# Substitutions in a minibinder against 3-deoxy-manno-octulosonate cytidylyltransferase

The target is 3-deoxy-manno-octulosonate cytidylyltransferase from Planctomycetota.

Target sequence: MGAAASRSTIVIPARLASTRLPRKLLLRETGKTLLEHTYRAAQRATLPQGVLVAADCEEIADEVRRFGGRVQLTSPHCASGSDRVAEVALALENVDILVNVQGDEPEIRGESIDLAVKLLDCHPTAMMSTLATPIRTREQLLDPSCVKVVFDSSRRAMYFSRAPIPFARTWNDDLLQANPPLFYQHIGLYAYRREFLLTMPTLPRCAIEQVESLEQLRVLDAGYSILVGVIEEPTIGIDTPEDYQKFVARTLGD

Starting binder: ESVAQKIARPYKKMFLGLRKLGRRNGDEEQYQRQLRALLAAYQRELAENGIDGSSLTEEEFVKLMLAPSDDGDDDMDEEDRAARRRALR

A model of the two together, with the target as the first chain:
Amino acid sequence: MGAAASRSTIVIPARLASTRLPRKLLLRETGKTLLEHTYRAAQRATLPQGVLVAADCEEIADEVRRFGGRVQLTSPHCASGSDRVAEVALALENVDILVNVQGDEPEIRGESIDLAVKLLDCHPTAMMSTLATPIRTREQLLDPSCVKVVFDSSRRAMYFSRAPIPFARTWNDDLLQANPPLFYQHIGLYAYRREFLLTMPTLPRCAIEQVESLEQLRVLDAGYSILVGVIEEPTIGIDTPEDYQKFVARTLGD
Amino acid sequence: ESVAQKIARPYKKMFLGLRKLGRRNGDEEQYQRQLRALLAAYQRELAENGIDGSSLTEEEFVKLMLAPSDDGDDDMDEEDRAARRRALR
């Protein structure tokens, strides 16, 4: 462990309401709630000092206490998950880096979390980090629910879009197999410096953020850098009943 | 403790974070934009609570945010404490 290692913590923002899968964080067909699965998966990271759930209500907080996790109640009125993590950051004075792990990521890998922390440790002028994975199919590239990211040779994000970026003037399917990859899917895991996160509620919203429905674009618009780490094997977050049933099958089947 | 003091507490933490960020990045224009946004947000919250902060200047806001407080000072570093000393003269 290096003498200059940052103090980092994982924050799991947890909202009870969910549209496509009602109360999904409390579903427990595996014997554990989805939230507990995410909590335990996040604990496998080696760089953060611990995991804290930022709960929007007492029912979520009670579940976290039941499985022995750490929890803090936050306002039920937070506009976004990042606002909820910022509220937690106000209370955490002995933390340099916060990692926002979504509560619906029961198979999140500890090494992905560690990569996000390492990026900030290695690049002192960057305020945030996130992850990306290669896109290898045209279906994924064209899917507007799959967010694309382009980043420069120093790993700084240049843009995020639901459109297929970069644009290939002449399409050839071999582009999908390029080495190094040409197309990357954004993975919605973020690490933040605490001092930056505390200022995020004051960043102005911008037009491109609204048009794309991508909150991170206000960060680029304000002139701050987001570093992008590449992972090869992303995991599946749980959004729909079909996602959850597949997760249950994977967990119970073997 | 007044309503105004309760409102100010999270803004002090945000302000000290912004100062640290400004020193890290060295971008004075960005710092000033965010300082203005922070002041505006503070003024809006005061107004929502029936407190008139509309005449508060940036300089006055900075002095207010640097002033001693019971639990907001935990985020202050030596450069912030030096700025407080200059502001209290």
């Amino acid at each position: 462990m290096g003498a200059a290692a940052s103090r980092s913590t994982i924050v799991i923002p947890a909202r009870l309401a969910s549209t496509r899968l009602p109360r999904k964080l409390l579903l427990r067909e595996t014997g554990k709630t989805l939230l507990e699965h995410t909590y335990r998966a996040a604990q496998r990271a080696t760089l953060p000092q611990g995991v804290l759930v930022a709960a929007d209500c007492e029912e979520i907080a009670d579940e976290v206490r039941r499985f022995g996790g750490r929890v803090q109640l936050t306002s039920p009125h937070c506009a976004s998950g990042s606002d909820r993590v910022a509220e937690v950051a106000l209370a955490l004075e002995n933390v340099d880096i916060l990692v926002n792990v979504q509560g619906d990521e029961p198979e999140i890998r500890g090494e992905s979390i560690d990569l996000a922390v390492k990026l900030l440790d290695c690049h002192p002028t960057a305020m945030m980090s996130t992850l990306a994975t290669p896109i290898r199919t045209r279906e994924q590239l064209l899917d507007p629910s799959c967010v694309k990211v382009v980043f420069d040779s120093s790993r700084r994000a240049m843009y995020f879009s639901r459109a297929p970026i970069p644009f290939a003037r002449t399409w050839n399917d071999d582009l999908l197999q390029a080495n190094p990859p040409l197309f990357y899917q954004h993975i919605g895991l973020y690490a933040y410096r605490r001092e930056f996160l505390l200022t995020m509620p004051t960043l102005p919203r911008c037009a491109i953020e609204q048009v794309e429905s991508l909150e991170q674009l206000r960060v680029l618009d304000a002139g701050y850098s987001i570093l992008v780490g590449v992972i090869e094997e992303p995991t599946i977050g749980i959004d729909t009943p079909e996602d959850y049933q597949k997760f249950v099958a994977r967990t119970l089947g073997d | 403790e007044s309503v105004a003091q309760k409102i100010a507490r999270p803004y002090k933490k945000m302000f000290l974070g912004l100062r640290k960020l400004g020193r890290r990045n060295g971008d004075e224009e960005q710092y000033q934009r965010q300082l203005r946004a922070l002041l505006a947000a503070y003024q809006r919250e005061l107004a929502e609570n029936g407190i008139d902060g509309s005449s508060l200047t940036e300089e006055e806001f900075v002095k207010l945010m640097l002033a001693p407080s019971d639990d907001g000072d935990d985020d202050m570093d030596e450069e912030d404490r030096a700025a407080r000393r200059r502001a209290l003269r």

All structures and outcomes here are computed from models of the binding interface, and none is measured.

## Round 1

We begin with A to H at position 37, in the binder's second helix, where alanine rests against target T202. Predicted affinity rises sharply, and this variant becomes the reference.

Histidine reaches target L203, A222 and Y224 and hydrogen bonds to the tyrosine, probably filling space that alanine leaves empty. The binder also shifts, bringing its M14 onto the target and costing its K13 a hydrogen bond, so the effect may not be purely local.

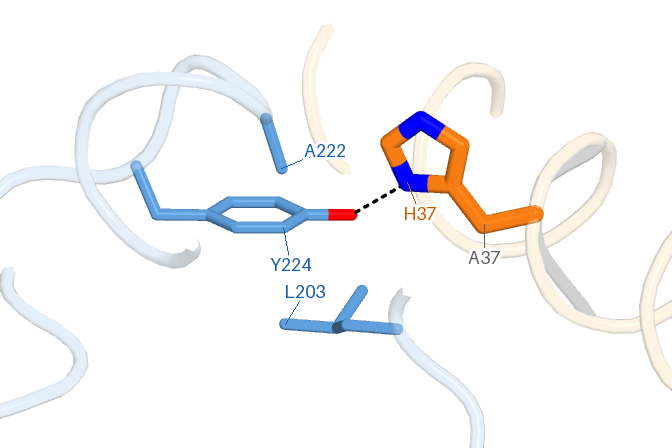
A to H at position 37, with the old binder overlaid on the new pose: old side chain gray, new one orange, and target L203, A222 and Y224 blue. Throughout, dashed lines are the polar contacts of just the one model drawn; some don't hold up in repeat predictions, and the text doesn't count them.

## Round 2

The first helix takes P to K at position 10 and L to V at position 21. In the reference, the proline has no steady partner, while the leucine touches target M127 and E195. The modelled grip tightens, and both substitutions carry forward.

The pose moves again. K10 lies against target L90, and V21 adds target F196 and Y224 to the leucine's partners. Binder K13 and R24 recover hydrogen bonds to the target backbone. The smaller valine may seat the helix better, and losing proline may steady it, but their contributions cannot be separated.

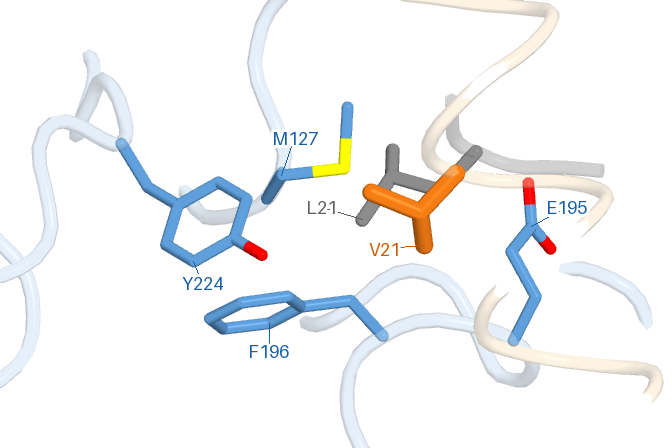
L to V at position 21, with the old binder overlaid on the new pose, beside target M127, E195, F196 and Y224.

## Round 3

Next come K to V at position 13 and L to N at position 18. The lysine hydrogen bonds to the backbone of target L90 and forms a salt bridge with E93; the leucine leans on target T199. Predicted binding suffers badly, and the reference stands.

V13 touches target L90 and L198 but makes neither polar interaction, while N18 only grazes target T199 and Y224. The lost polar anchor, the lost hydrophobic contact or both could be responsible.

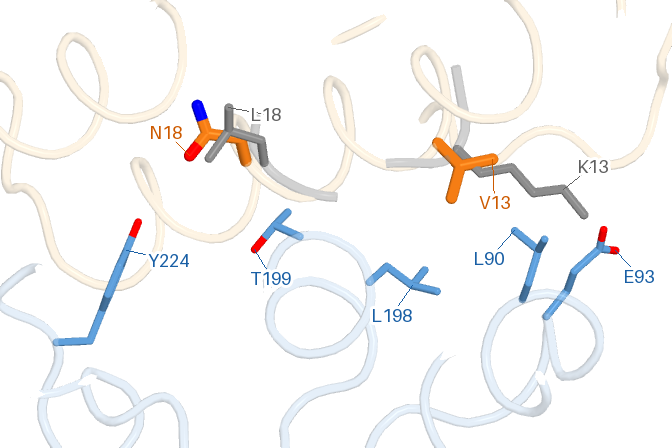
K to V at position 13 and L to N at position 18, with target L90, E93, L198, T199 and Y224.

## Round 4

Q to V at position 34 replaces a second-helix residue lying against target Y224. This seems to diminish affinity in the model, so glutamine stays.

Valine still meets Y224 and adds target L203, so the contacts do not explain the decline. Its lower preference for helices is one possibility.

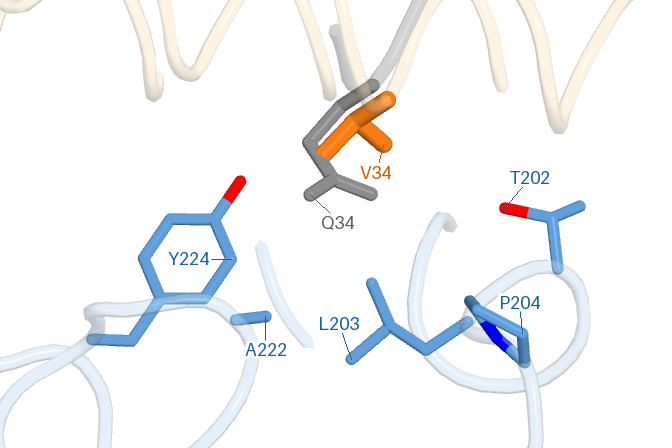
Q to V at position 34, near target L203 and Y224.

## Round 5

This round pairs L to G at position 18 with R to K at position 24. The leucine contacts target T199. The arginine lies against target P124, M127 and the like-charged R193, hydrogen bonds to the P124 backbone and forms a salt bridge with E195. The prediction is a much worse binder, and neither substitution is kept.

The variant cannot be placed reliably on the target, so its contacts are unknown. Glycine may destabilize the helix, and lysine may be unable to serve all of arginine's partners.

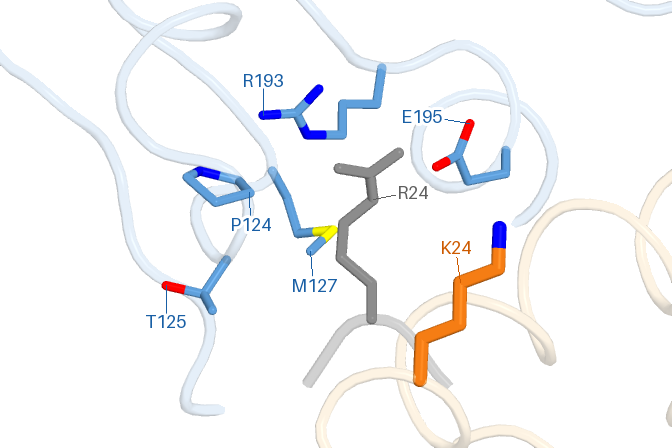
R to K at position 24, with the variant overlaid on the earlier pose, near target P124, M127, R193 and E195.

## Round 6

Q to I at position 30 changes a second-helix residue that touches target Y224 and hydrogen bonds to the backbone of A222 and G223. With isoleucine, the binder is expected to hold about as firmly, and the reference is unchanged.

I30 sits against target G223 and Y224 without those bonds. Nonpolar contact may compensate for them, or they may contribute little.

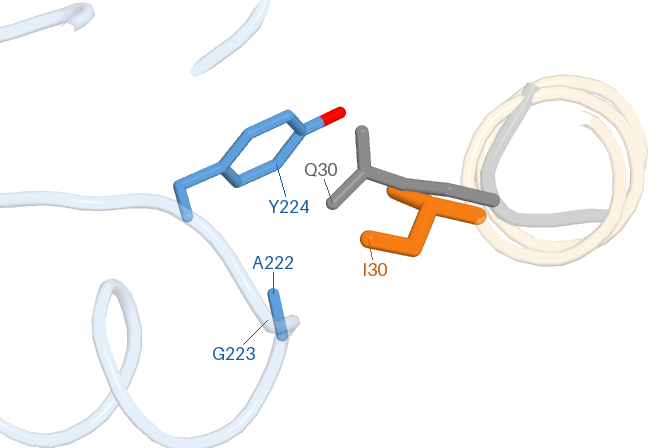
Q to I at position 30, with target A222, G223 and Y224.

## Round 7

Here we have L to M at position 38, in the second helix, and D to A at position 74, in a loop. The leucine touches target T202, and the aspartate sits against target E93. Computed affinity goes up, and both substitutions join the reference.

M38 spans target T199 and T202, A74 keeps the E93 contact without a negative charge, and binder M14 now meets target P201. Better packing and relief of repulsion are both plausible, though neither is tested alone.

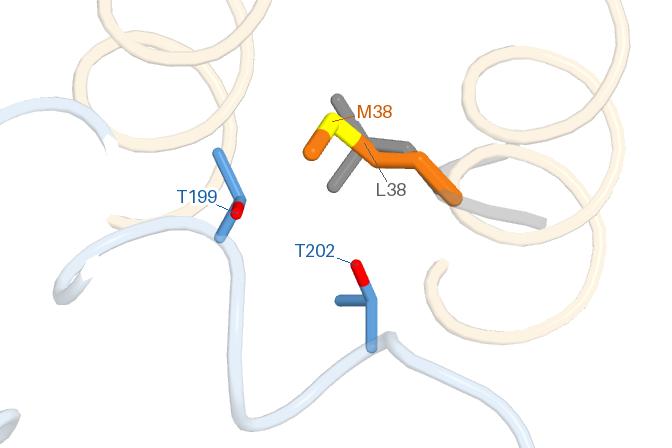
L to M at position 38, with target T199 and T202.

## Round 8

M to W at position 14 alters the first-helix residue touching target P201. The predicted grip loosens greatly, so methionine remains.

Tryptophan contacts target L198, P201 and T202 and hydrogen bonds to the L198 backbone, which hardly accounts for a loss. However, binder M38 leaves target T199 and binder D75 approaches the like-charged target E93, suggesting that the bulky ring disturbs the surrounding fit.

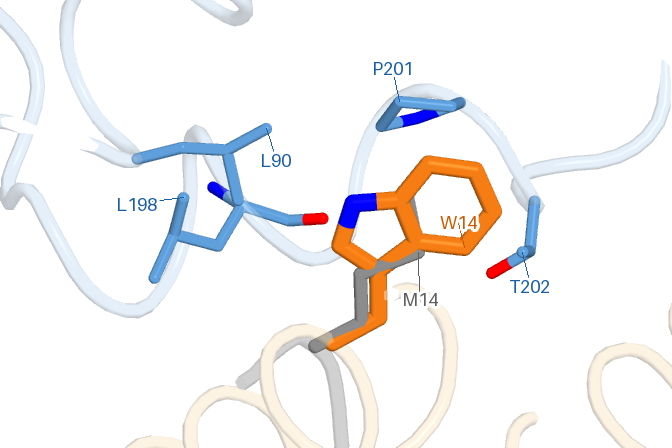
M to W at position 14, with target L90, L198, P201 and T202.

## Round 9

R to Y at position 24 exchanges the arginine that links the target's P124 backbone and E195. Modelled binding suffers, and the reference keeps arginine.

Tyrosine touches target M127 and hydrogen bonds to E195, but the salt bridge and backbone bond are gone. These apparently outweigh any benefit of removing a positive charge beside target R193.

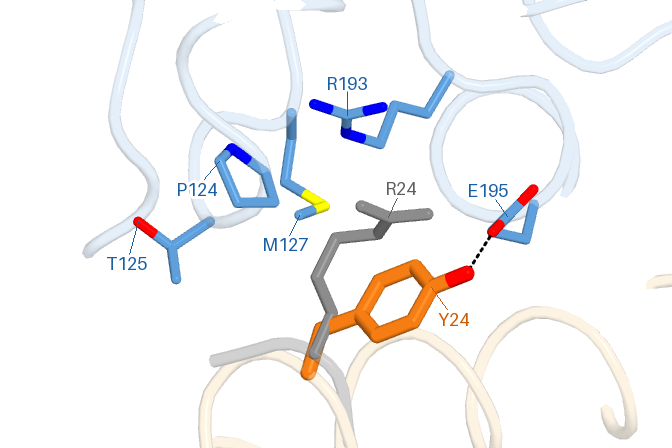
R to Y at position 24, with target P124, M127, R193 and E195.

## Round 10

R to W at position 24 comes with M to Y at position 38. The arginine bonds to target P124 and E195, while the methionine covers target T199 and T202. The pair seems to diminish predicted affinity severely and is set aside.

No dependable pose emerges. Tryptophan cannot form the salt bridge, and either ring might crowd the interface, but blame cannot be assigned.

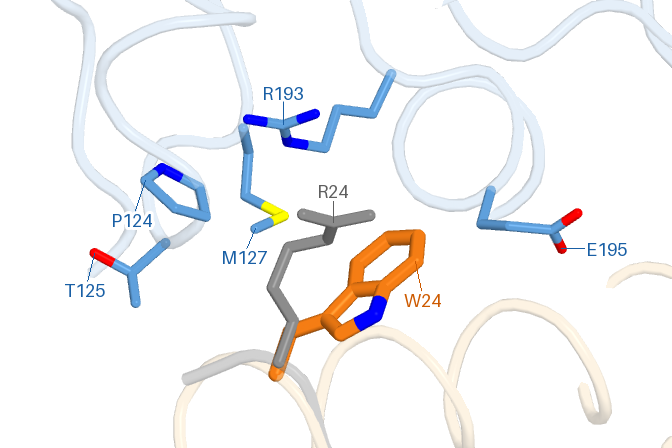
R to W at position 24, with target P124, M127, R193 and E195.

## Round 11

The substitutions are G to A at position 17 and H to S at position 37. The glycine, in the first helix, only brushes target E195 and T199; the histidine by now rests on target P204. The model points to a worse binder, and the reference holds.

A17 meets target E195 and L198, while S37 keeps P204 and hydrogen bonds to the target's T202 backbone. Elsewhere, binder K10 loses target L90, and binder K13 loses its hydrogen bond and salt bridge. Those losses may outweigh the gains, and either substitution could cause them.

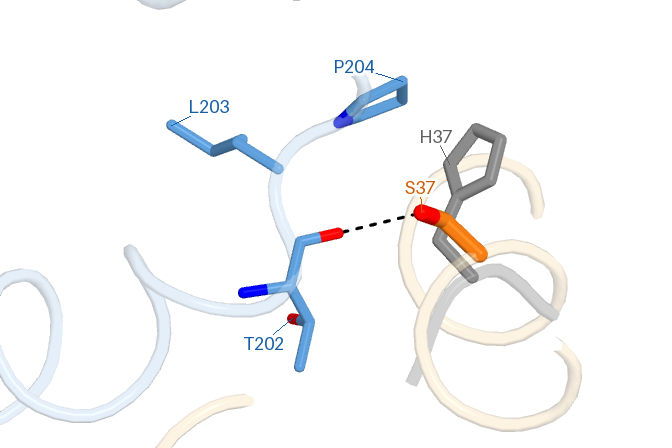
H to S at position 37, with target T202, L203 and P204.

## Round 12

D to P at position 70, in a loop, accompanies E to D at position 79, in the fourth helix. Neither original residue contacts the target consistently. With both substitutions, the binder is predicted to hold about as firmly, and neither is adopted.

The new residues also lack steady partners, which probably explains the neutral result.

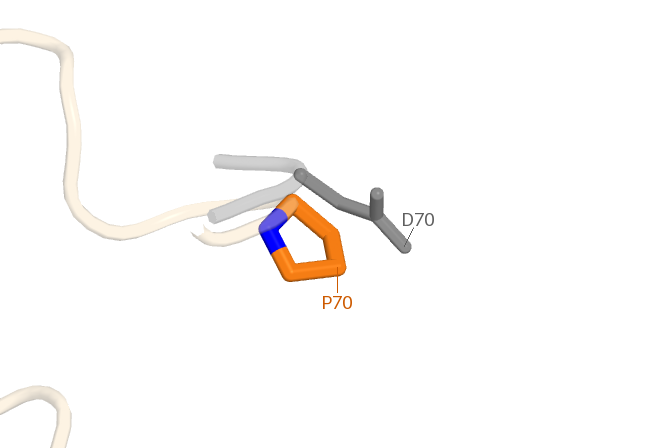
D to P at position 70, with no target residue close enough to draw.

## Round 13

D to V at position 75 replaces a loop residue that forms a salt bridge with target R194. Predicted affinity goes down, and aspartate is retained.

Valine touches target E93 instead, a contact that probably cannot make up for the lost charge pair.

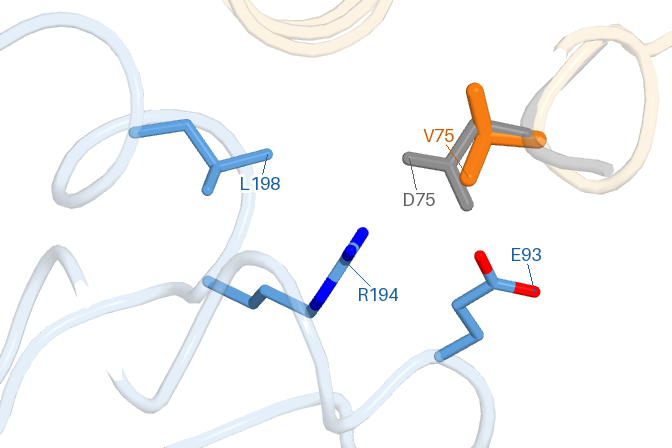
D to V at position 75, with target E93, R194 and L198.

## Round 14

K to Q at position 13 is combined with A to Q at position 41. The lysine bonds to target L90 and E93, close to the like-charged R194; the alanine, in the second helix, touches target T202. The computed grip loosens, leaving the reference in place.

Q13 still touches L90 but makes neither bond. Q41 adds a hydrogen bond to the target's P201 backbone, and binder M14 gains contacts while K10, L18 and Q34 lose some. As in round 3, losing the lysine is a plausible cause, though it is not isolated.

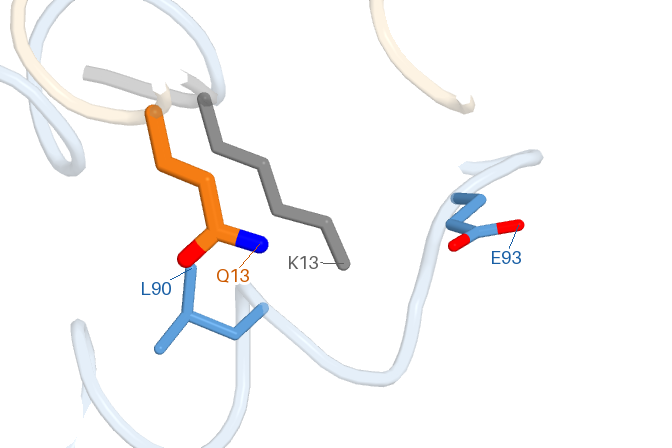
K to Q at position 13, with target L90 and E93.

## What the predictions favor

The best design combines the substitutions of rounds 1, 2 and 7, giving K10, V21, H37, M38 and A74. Its predicted binding is far better than the starting binder's, and its interface is modelled with confidence.

Final binder: ESVAQKIARKYKKMFLGLRKVGRRNGDEEQYQRQLRHMLAAYQRELAENGIDGSSLTEEEFVKLMLAPSDDGDADMDEEDRAARRRALR

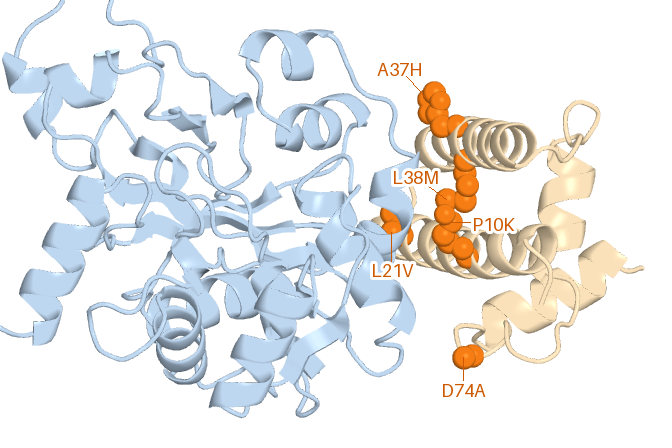
The final complex, with the target pale blue, the binder pale orange and side chains that differ from the start as orange spheres.

The predictions favor a first helix with positive anchors on either side of a nonpolar middle. Binder K13 engages target L90 and E93, and binder R24 engages target P124 and E195, with the arginine supported by a single substitution. Between them, binder M14, L18 and V21 supply moderately sized hydrophobic side chains.

On the second helix, the models prefer histidine at 37 and glutamine over valine at 34, while position 30 tolerates isoleucine. Flexible M38 against target T199 and T202 is favored together with uncharged A74 beside target E93. Position 75 is better left acidic, facing target R194.

The models argue against tryptophan at 14, aromatics at 24 and combinations that remove K13 or L18. Extra contacts alone are a poor guide, since several variants gain them locally, lose others elsewhere and are predicted to bind less well.